The target is a type III secretion system chaperone from Chromobacterium.

Target sequence: MQTQHLLEQFAAGIGIPGARFDHDGLCQLTIDGDFDVAIRQDSDDTLTLIGVVARDLPRDLSPAIQAELLADALNPLKRQAPGLGIEAQTRSLLLYWTLEVTRSSLPDFHDRFSLLIESMRDWRMRLSRHGDDQPQPSPHHNLA

Starting binder sequence: MKTPEELAKEMLRKILEADLAEYVAELREAGIDDDLEEPKREYREFGEDMIEQAWEQLKPVFLN

A model of the two together, with the target as the first chain:
């Protein structure tokens, strides 16, 4: 109930009233037509924000990106950064963090959501810089 | 000889040790300078758990 109430307040504030957790406890959003975010209800008091940075990561991911993933992998020790992980079936890079609603205000939730979006944008730029974003640009585009 | 897991965890341990060095420096700046072995041991134990979790979450991009 507390997580559903917070979701409703947040969603109304960003112009998507009526957002609700479905039967599986999931609320899927697309922000600015570009950022796919899922909000999962873990309990009445806990939810997890999950941002899908990229899908279908190349099998030969650049060593530089692999090193950057490792460099950021211990970020939960440094606070104020989302966790990161790879969903194996789709080879998707995910960013996530978990909130306890009883310790979070609506402004805190908004701030965490905004930081998630900024982190997703930053990671997309890193992937693009190393050529590890979606592998098939238009036929006339190349890295030379 | 080294597997992708061993190589990744070696890098994660280097990162952990650098973070621990910063933590120890902060303790010394605060005047906590003697008998730091227990805080260091605790930091490393927690860090090893985080390294295992990080590997499990990232291994699809290190394994074929």
């Amino acid at each position: 109930m507390q997580t559903q109430h917070l979701l409703e307040q947040f969603a109304a504030g960003i112009g998507i009233p009526g957002a609700r957790f479905d039967h599986d406890g999931l609320c899927q959003l697309t922000i600015d037509g570009d950022f796919d975010v899922a909000i999962r209800q873990d309990s009445d008091d806990t939810l997890t924000l999950i941002g899908v940075v990229a899908r279908d990561l190349p099998r030969d991911l650049s060593p530089a990106i692999q090193a950057e993933l490792l460099a950021d992998a211990l970020n939960p020790l440094k606070r104020q950064a989302p966790g990161l992980g790879i969903e194996a079936q789709t080879r998707s890079l995910l960013l996530y963090w978990t909130l306890e609603v009883t310790r979070s205000s609506l402004p805190d939730f908004h701030d965490r959501f905004s930081l998630l979006i900024e982190s997703m944008r930053d990671w997309r730029m890193r992937l693009s810089r190393h050529g590890d974003d979606q592998p098939q640009p238009s036929p006339h585009h190349n890295l030379a | 000889m080294k597997t992708p897991e061993e190589l990744a965890k070696e890098m994660l341990r280097k990162i952990l040790e650098a973070d621990l060095a910063e933590y120890v420096a902060e303790l010394r700046e605060a005047g906590i300078d003697d008998d730091l072995e227990e805080p260091k041991r605790e930091y490393r134990e927690f860090g090893e758990d985080m390294i295992e979790q990080a590997w499990e979450q990232l291994k699809p991009v290190f394994l074929n």

All structures and binding outcomes here are computed predictions, not laboratory measurements.

The first variant, Leu12→Phe + Leu58→Phe, has far lower predicted affinity than the starting design, which serves as the reference. Binder Leu12, in the first helix, rests against target Leu70 and Leu74, while Leu58, in the second, meets target Leu69, Leu84 and Ile86. With both phenylalanines, no reliable bound structure emerges. The rings may be too bulky for these hydrophobic sites, though neither can be blamed individually.

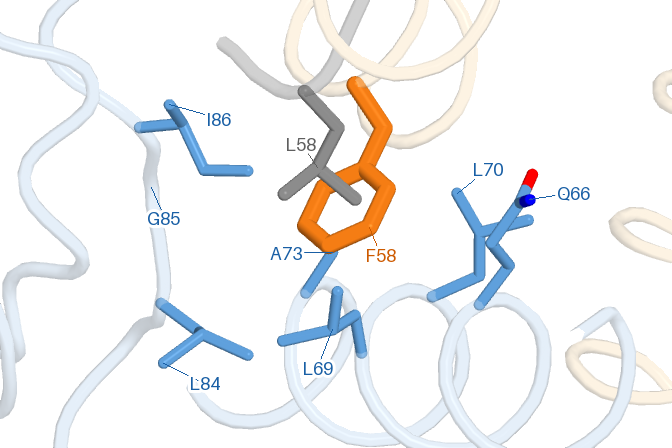
Leu58→Phe near target Leu69, Leu84 and Ile86, with the old side chain gray, the new one orange and target residues blue. Dashes in these pictures mark polar contacts in a single prediction; some don't hold up in repeat predictions, and the text doesn't count them.

Carrying Phe46→Ile + Phe62→Trp, the binder is expected to bind much more weakly than the reference. Both positions lie in the second helix. Ile46 keeps the contact with target Leu77, and Trp62 still lies against target Gln66 and Leu70, adding a hydrogen bond to Gln66. Binder Tyr43 and Met50 also gain packing, so the contacts do not explain the decline.

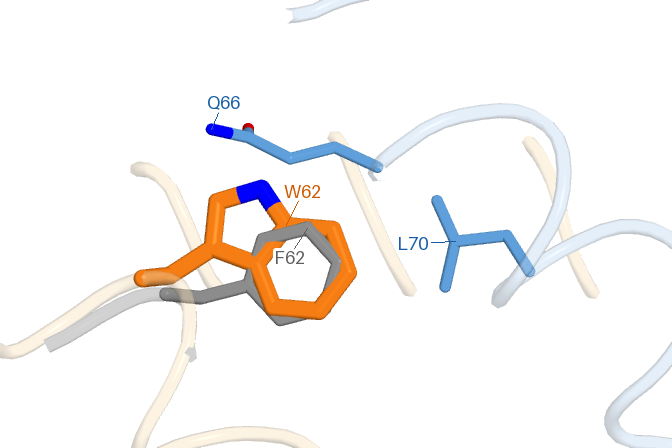
Phe62→Trp beside target Gln66 and Leu70.

The predicted outcome for Asp19→Glu + Ile51→Tyr is a large loss against the reference. Binder Asp19 originally forms a salt bridge with target Lys78, and Ile51 touches target Leu74. The variant cannot be placed on the target with confidence. Glutamate keeps the charge but extends its reach, and tyrosine adds a large ring with a polar tip; either could disturb the fit.

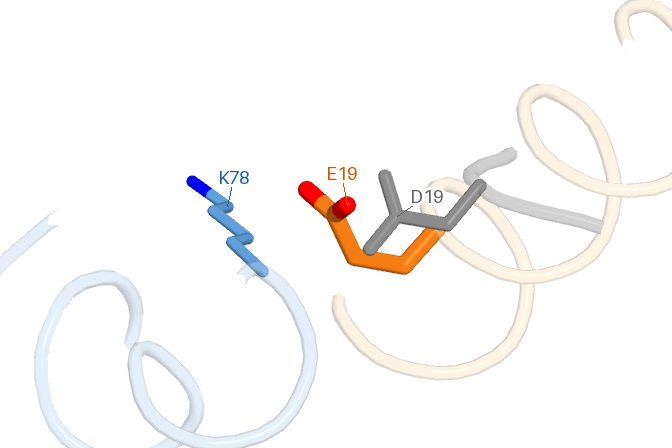
Asp19→Glu beside target Lys78.

Consider next Ile51→Leu + Gln57→Thr. This pair is predicted to hurt binding. Leu51 only grazes target Leu74, where isoleucine packs against it. Thr57 preserves the backbone-to-backbone hydrogen bond with target Ile86 but loses glutamine's bond to target Tyr96, perhaps because its hydroxyl cannot reach. Either loss may contribute, and the reference stands.

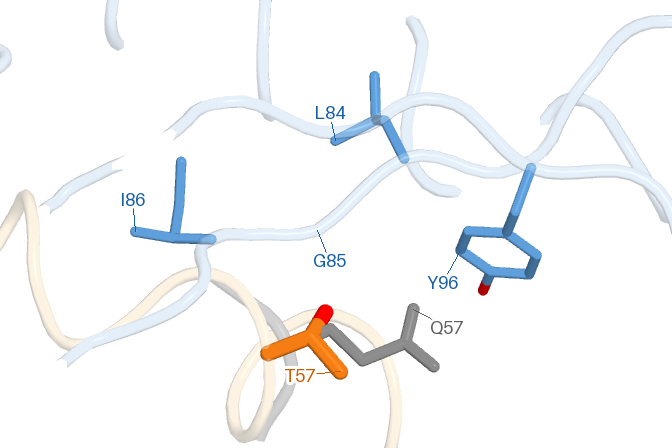
Gln57→Thr with target Leu84, Gly85, Ile86 and Tyr96.

Once Ala8→Glu + Pro60→Gly is introduced, the modelled interaction is severely undermined. In the reference, binder Ala8 sits against target Leu70, while Pro60 contacts target Ile86 and Ala88 and makes a backbone hydrogen bond to Arg91. The variant has no dependable binding pose. A charge beside a leucine may be costly, as may a flexible glycine in place of a rigid proline.

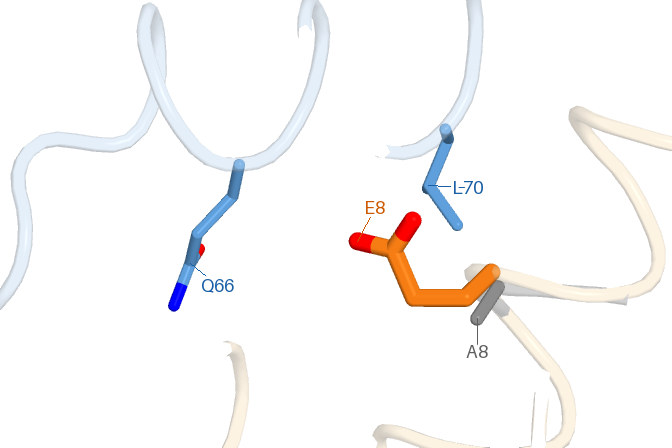
Ala8→Glu, overlaid on the reference pose, near target Gln66 and Leu70.

Leu58→Val leaves predicted binding about as strong as before. The shorter side chain keeps target Ile86 but gives up Leu69 and Leu84. Elsewhere, binder Ala54 gains target Ala73 and Leu74, and binder Val61 picks up Leu69, while the Asp19 salt bridge and some packing by Met50 and Ile51 disappear. These shifts plausibly offset one another, and the reference keeps Leu58.

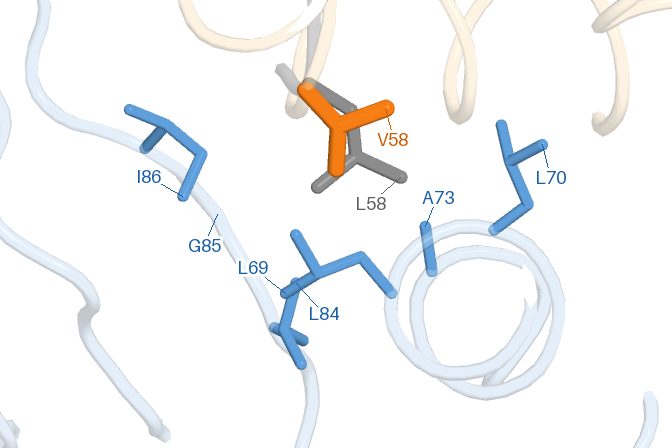
Leu58→Val among target residues including Leu69, Ala73, Leu84 and Ile86.

With Gln57→Asn, predicted affinity improves over the reference. Asparagine retains both the backbone hydrogen bond to target Ile86 and the bond to target Tyr96, and it also settles against target Gly85. The same amide on a side chain one carbon shorter seems to fit more closely against this target strand. This variant becomes the reference.

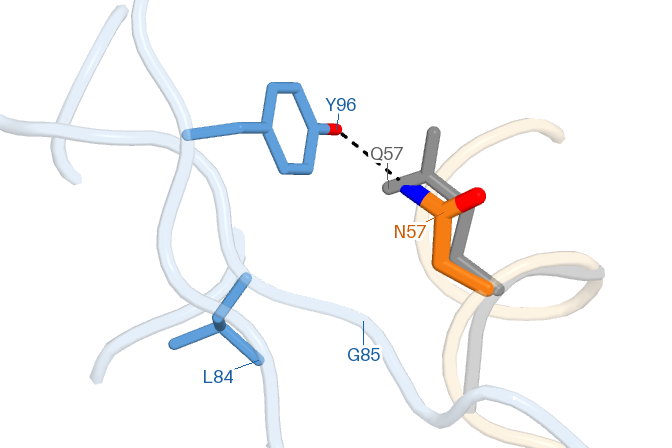
Gln57→Asn with target Leu84, Gly85 and Tyr96.

Carrying Met11→Glu + Ile15→Val, the design is expected to bind more strongly. Both first-helix residues now touch less of the target: Glu11 keeps Leu70 but loses Ala67, and Val15 keeps Leu74 but loses Ala71. Meanwhile, binder Glu22 gains a salt bridge to target Lys78 and Tyr43 reaches target Leu77, although Met50 leaves target Pro76. The benefit may come from this wider adjustment and cannot be assigned to either mutation alone. Both are carried forward.

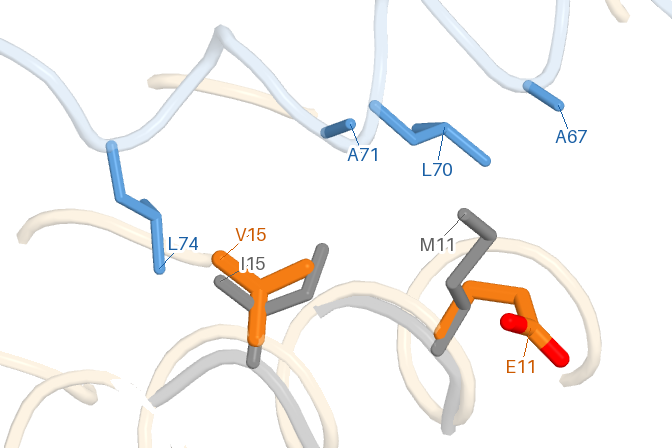
Met11→Glu + Ile15→Val facing target Ala67, Leu70, Ala71 and Leu74.

For Leu58→Met + Phe62→Glu, the computed result is a large loss against the new reference. Binder Leu58 normally nestles among target Leu69, Leu84 and Ile86, and Phe62 covers target Gln66 and Leu70. No trustworthy complex is obtained for the variant. Replacing a ring with a carboxylate beside Leu70 is a plausible cause, but the more flexible methionine may share responsibility.

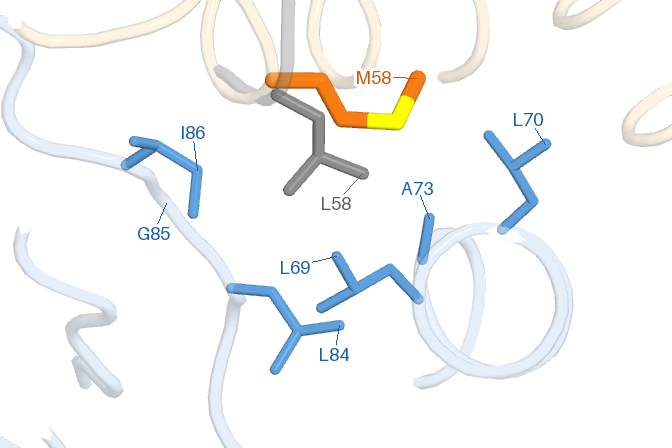
Leu58→Met, overlaid on the reference pose, near target Leu69, Leu84 and Ile86.

Now take Pro60→Val, which makes little difference to predicted binding. Valine contacts target Ile86 and Ala88 as proline does, though the backbone hydrogen bond to target Arg91 is lost, along with a bond the reference makes from Asn57 to the backbone of target Leu84. Compact nonpolar packing appears sufficient at this position near the binder's C-terminus. The reference retains proline.

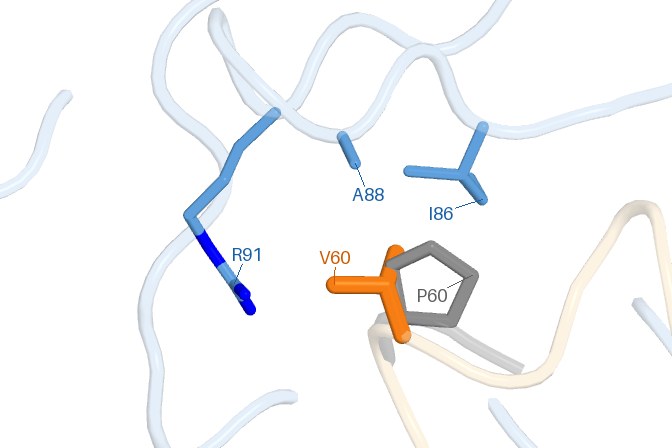
Pro60→Val with target Ile86, Ala88 and Arg91.

Once Asp19→Phe is made, the predicted interaction is strengthened. This first-helix position surrenders its salt bridge to target Lys78, but the ring lies against both Lys78 and Leu74. Binder Met50 also regains target Pro76, while Asn57 loses its bond to target Leu84. Lysine has a long hydrocarbon stem, and covering it together with a leucine may be worth more than the charge pair, especially as binder Glu22 still supplies one. Phe19 joins the reference.

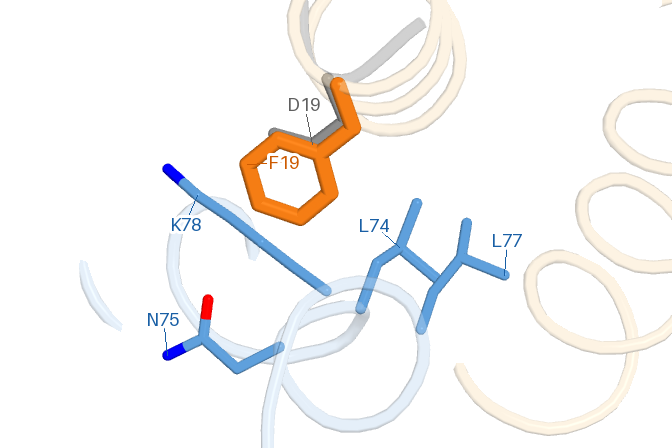
Asp19→Phe beside target Leu74, Asn75, Leu77 and Lys78.

Asp49→Arg renders the binder neither more nor less potent in the prediction. Neither side chain makes a lasting target contact from this second-helix position, which probably explains why reversing the charge is tolerated. The bond from binder Asn57 to the backbone of target Leu84 returns without evident benefit, and the mutation is not kept.

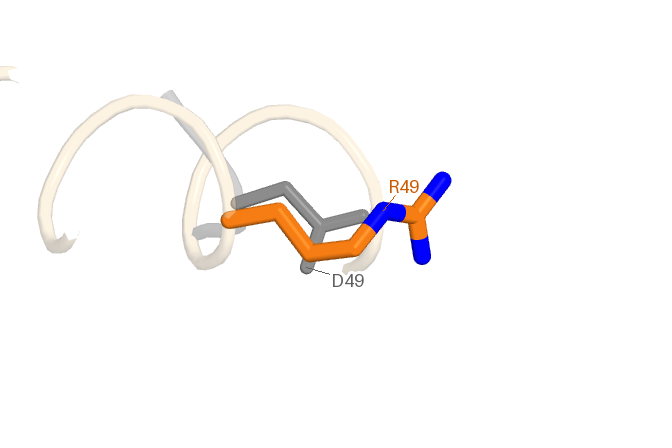
Asp49→Arg, with no target residue near enough to be drawn.

With Gly47→Arg + Asn57→Ile, predicted affinity falls far below that of the reference. Binder Gly47 only brushes target Leu77, while Asn57 hydrogen-bonds to target Ile86 and Tyr96. The variant's placement is too uncertain to assign new contacts. Arginine may crowd a spot that previously held no side chain, and isoleucine lacks a polar group for Tyr96, but the two effects cannot be separated.

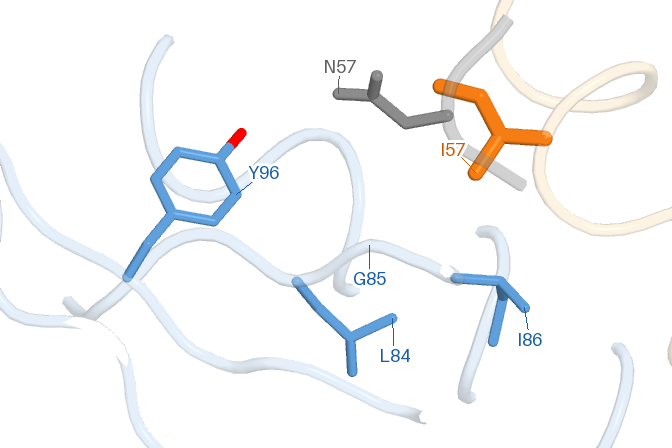
Asn57→Ile with target Leu84, Gly85, Ile86 and Tyr96.

Bearing Met50→Trp + Asn57→Phe, the design is expected to be a weaker binder than the reference. Met50 spans target Leu74, Pro76 and Leu77, whereas tryptophan reaches only Leu77. Phe57 keeps the backbone bond to target Ile86 but merely leans on Tyr96, without a hydrogen bond. Binder Leu16 gains target Leu74, yet binder Tyr43, Phe46 and Ile51 all lose packing, suggesting that one or both rings unsettle the second helix.

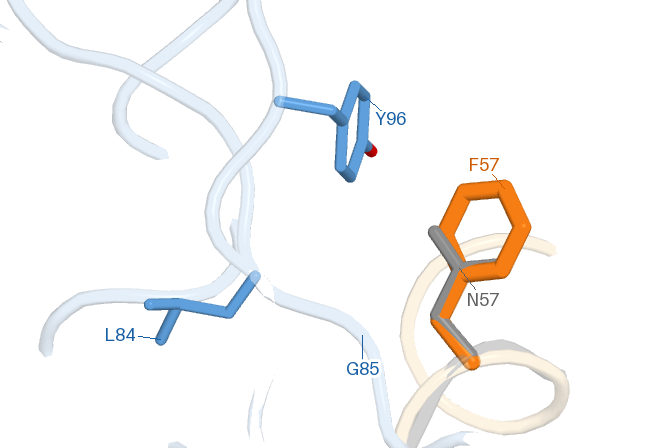
Asn57→Phe with target Leu84, Gly85 and Tyr96.

The computed outcome for Phe46→Lys + Pro60→Val is essentially a tie with the reference. Lys46 maintains phenylalanine's contact with target Leu77, presumably through its hydrocarbon stem. Val60 again touches target Ile86 and Ala88 without the bond to Arg91. An aromatic ring thus seems dispensable at position 46 in this setting. Neither mutation is carried forward.

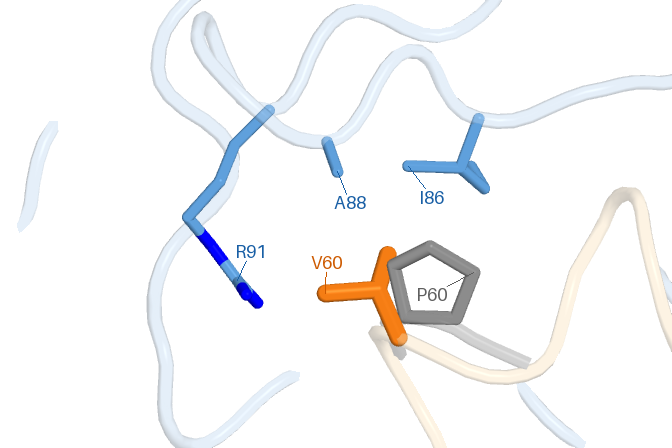
Pro60→Val near target Ile86, Ala88 and Arg91.

Turn to Leu58→Ser. It is predicted to hurt binding badly. In the reference, leucine fills a site formed by target Leu69, Leu84, Gly85 and Ile86, whereas serine scarcely reaches Ile86. New contacts from binder Phe19 to target Leu77 and from binder Val61 to target Leu69 do not compensate. Since valine is tolerated in an earlier background, serine is probably too small and too polar for this site.

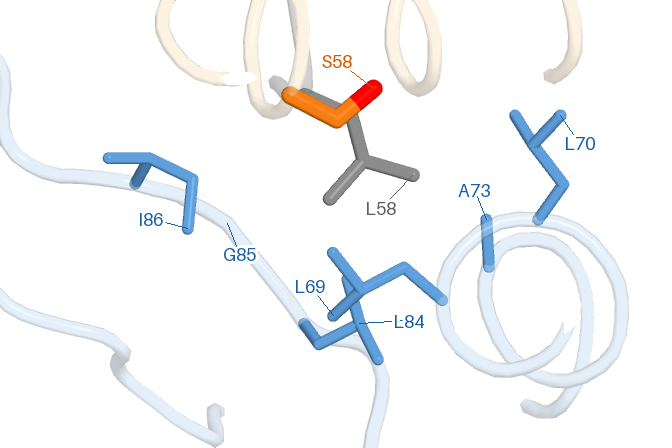
Leu58→Ser among target residues including Leu69, Leu84, Gly85 and Ile86.

Val61→Leu renders the binder less potent in the prediction. Both side chains contact the target's Leu61 and Ile86, but the variant loses the backbone hydrogen bond from this position to target Gln66. The longer side chain finds no new partner and may nudge the helix end out of place, so valine stays.

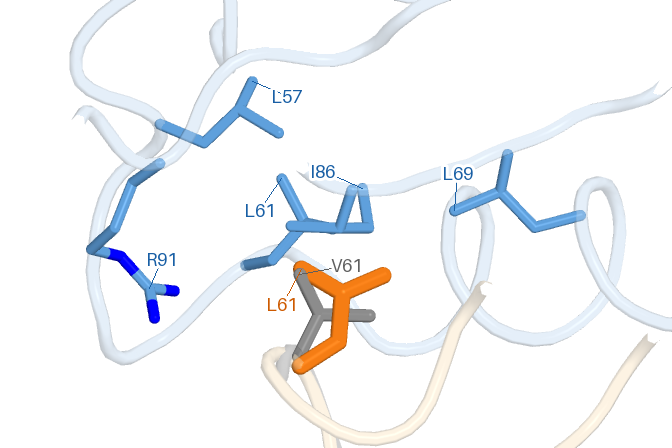
Binder Val61→Leu with target Leu57, Leu61, Leu69, Ile86 and Arg91.

The best design overall carries Met11→Glu + Ile15→Val + Asp19→Phe + Gln57→Asn. It has a confidently modelled interface and is predicted to bind far better than the starting design.

Final binder sequence: MKTPEELAKEELRKVLEAFLAEYVAELREAGIDDDLEEPKREYREFGEDMIEQAWENLKPVFLN

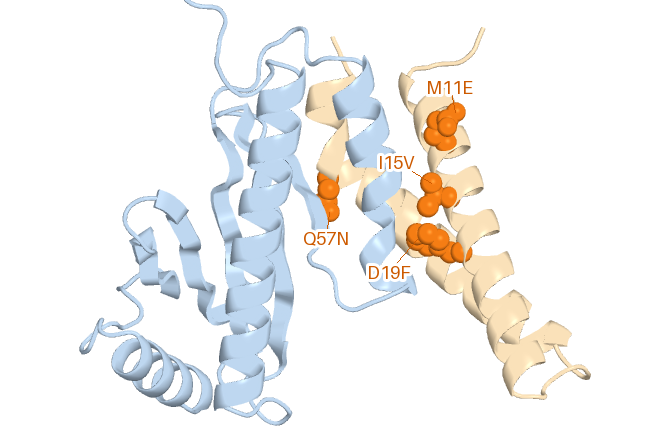
The final complex, with the target pale blue, the binder pale orange and side chains that differ from the start shown as orange spheres.

Against this target, the predictions favor a binder that covers the helical leucines 70, 74 and 77 with mostly nonpolar side chains. Binder Ala8, Leu12, Val15 and Phe19 do this from the first helix, and Tyr43, Phe46, Met50, Ile51 and Phe62 from the second. Near target Lys78, they favor phenylalanine over aspartate at binder position 19, with Glu22 providing the salt bridge.

Along target Leu84 to Ile86, they favor a short amide at binder position 57 that can bond to target Tyr96, an aliphatic residue such as leucine or valine at 58, proline or valine at 60, and valine over leucine at 61. Position 49 tolerates charge reversal, and 46 accepts lysine alongside Val60. The clearest thing to avoid is a small polar residue at 58. On the less certain evidence of paired mutations, the predictions also discourage larger rings at 12, 50, 51, 58 or 62, acidic residues at 8 or 62, glycine at 60, arginine at 47 and removal of the amide at 57.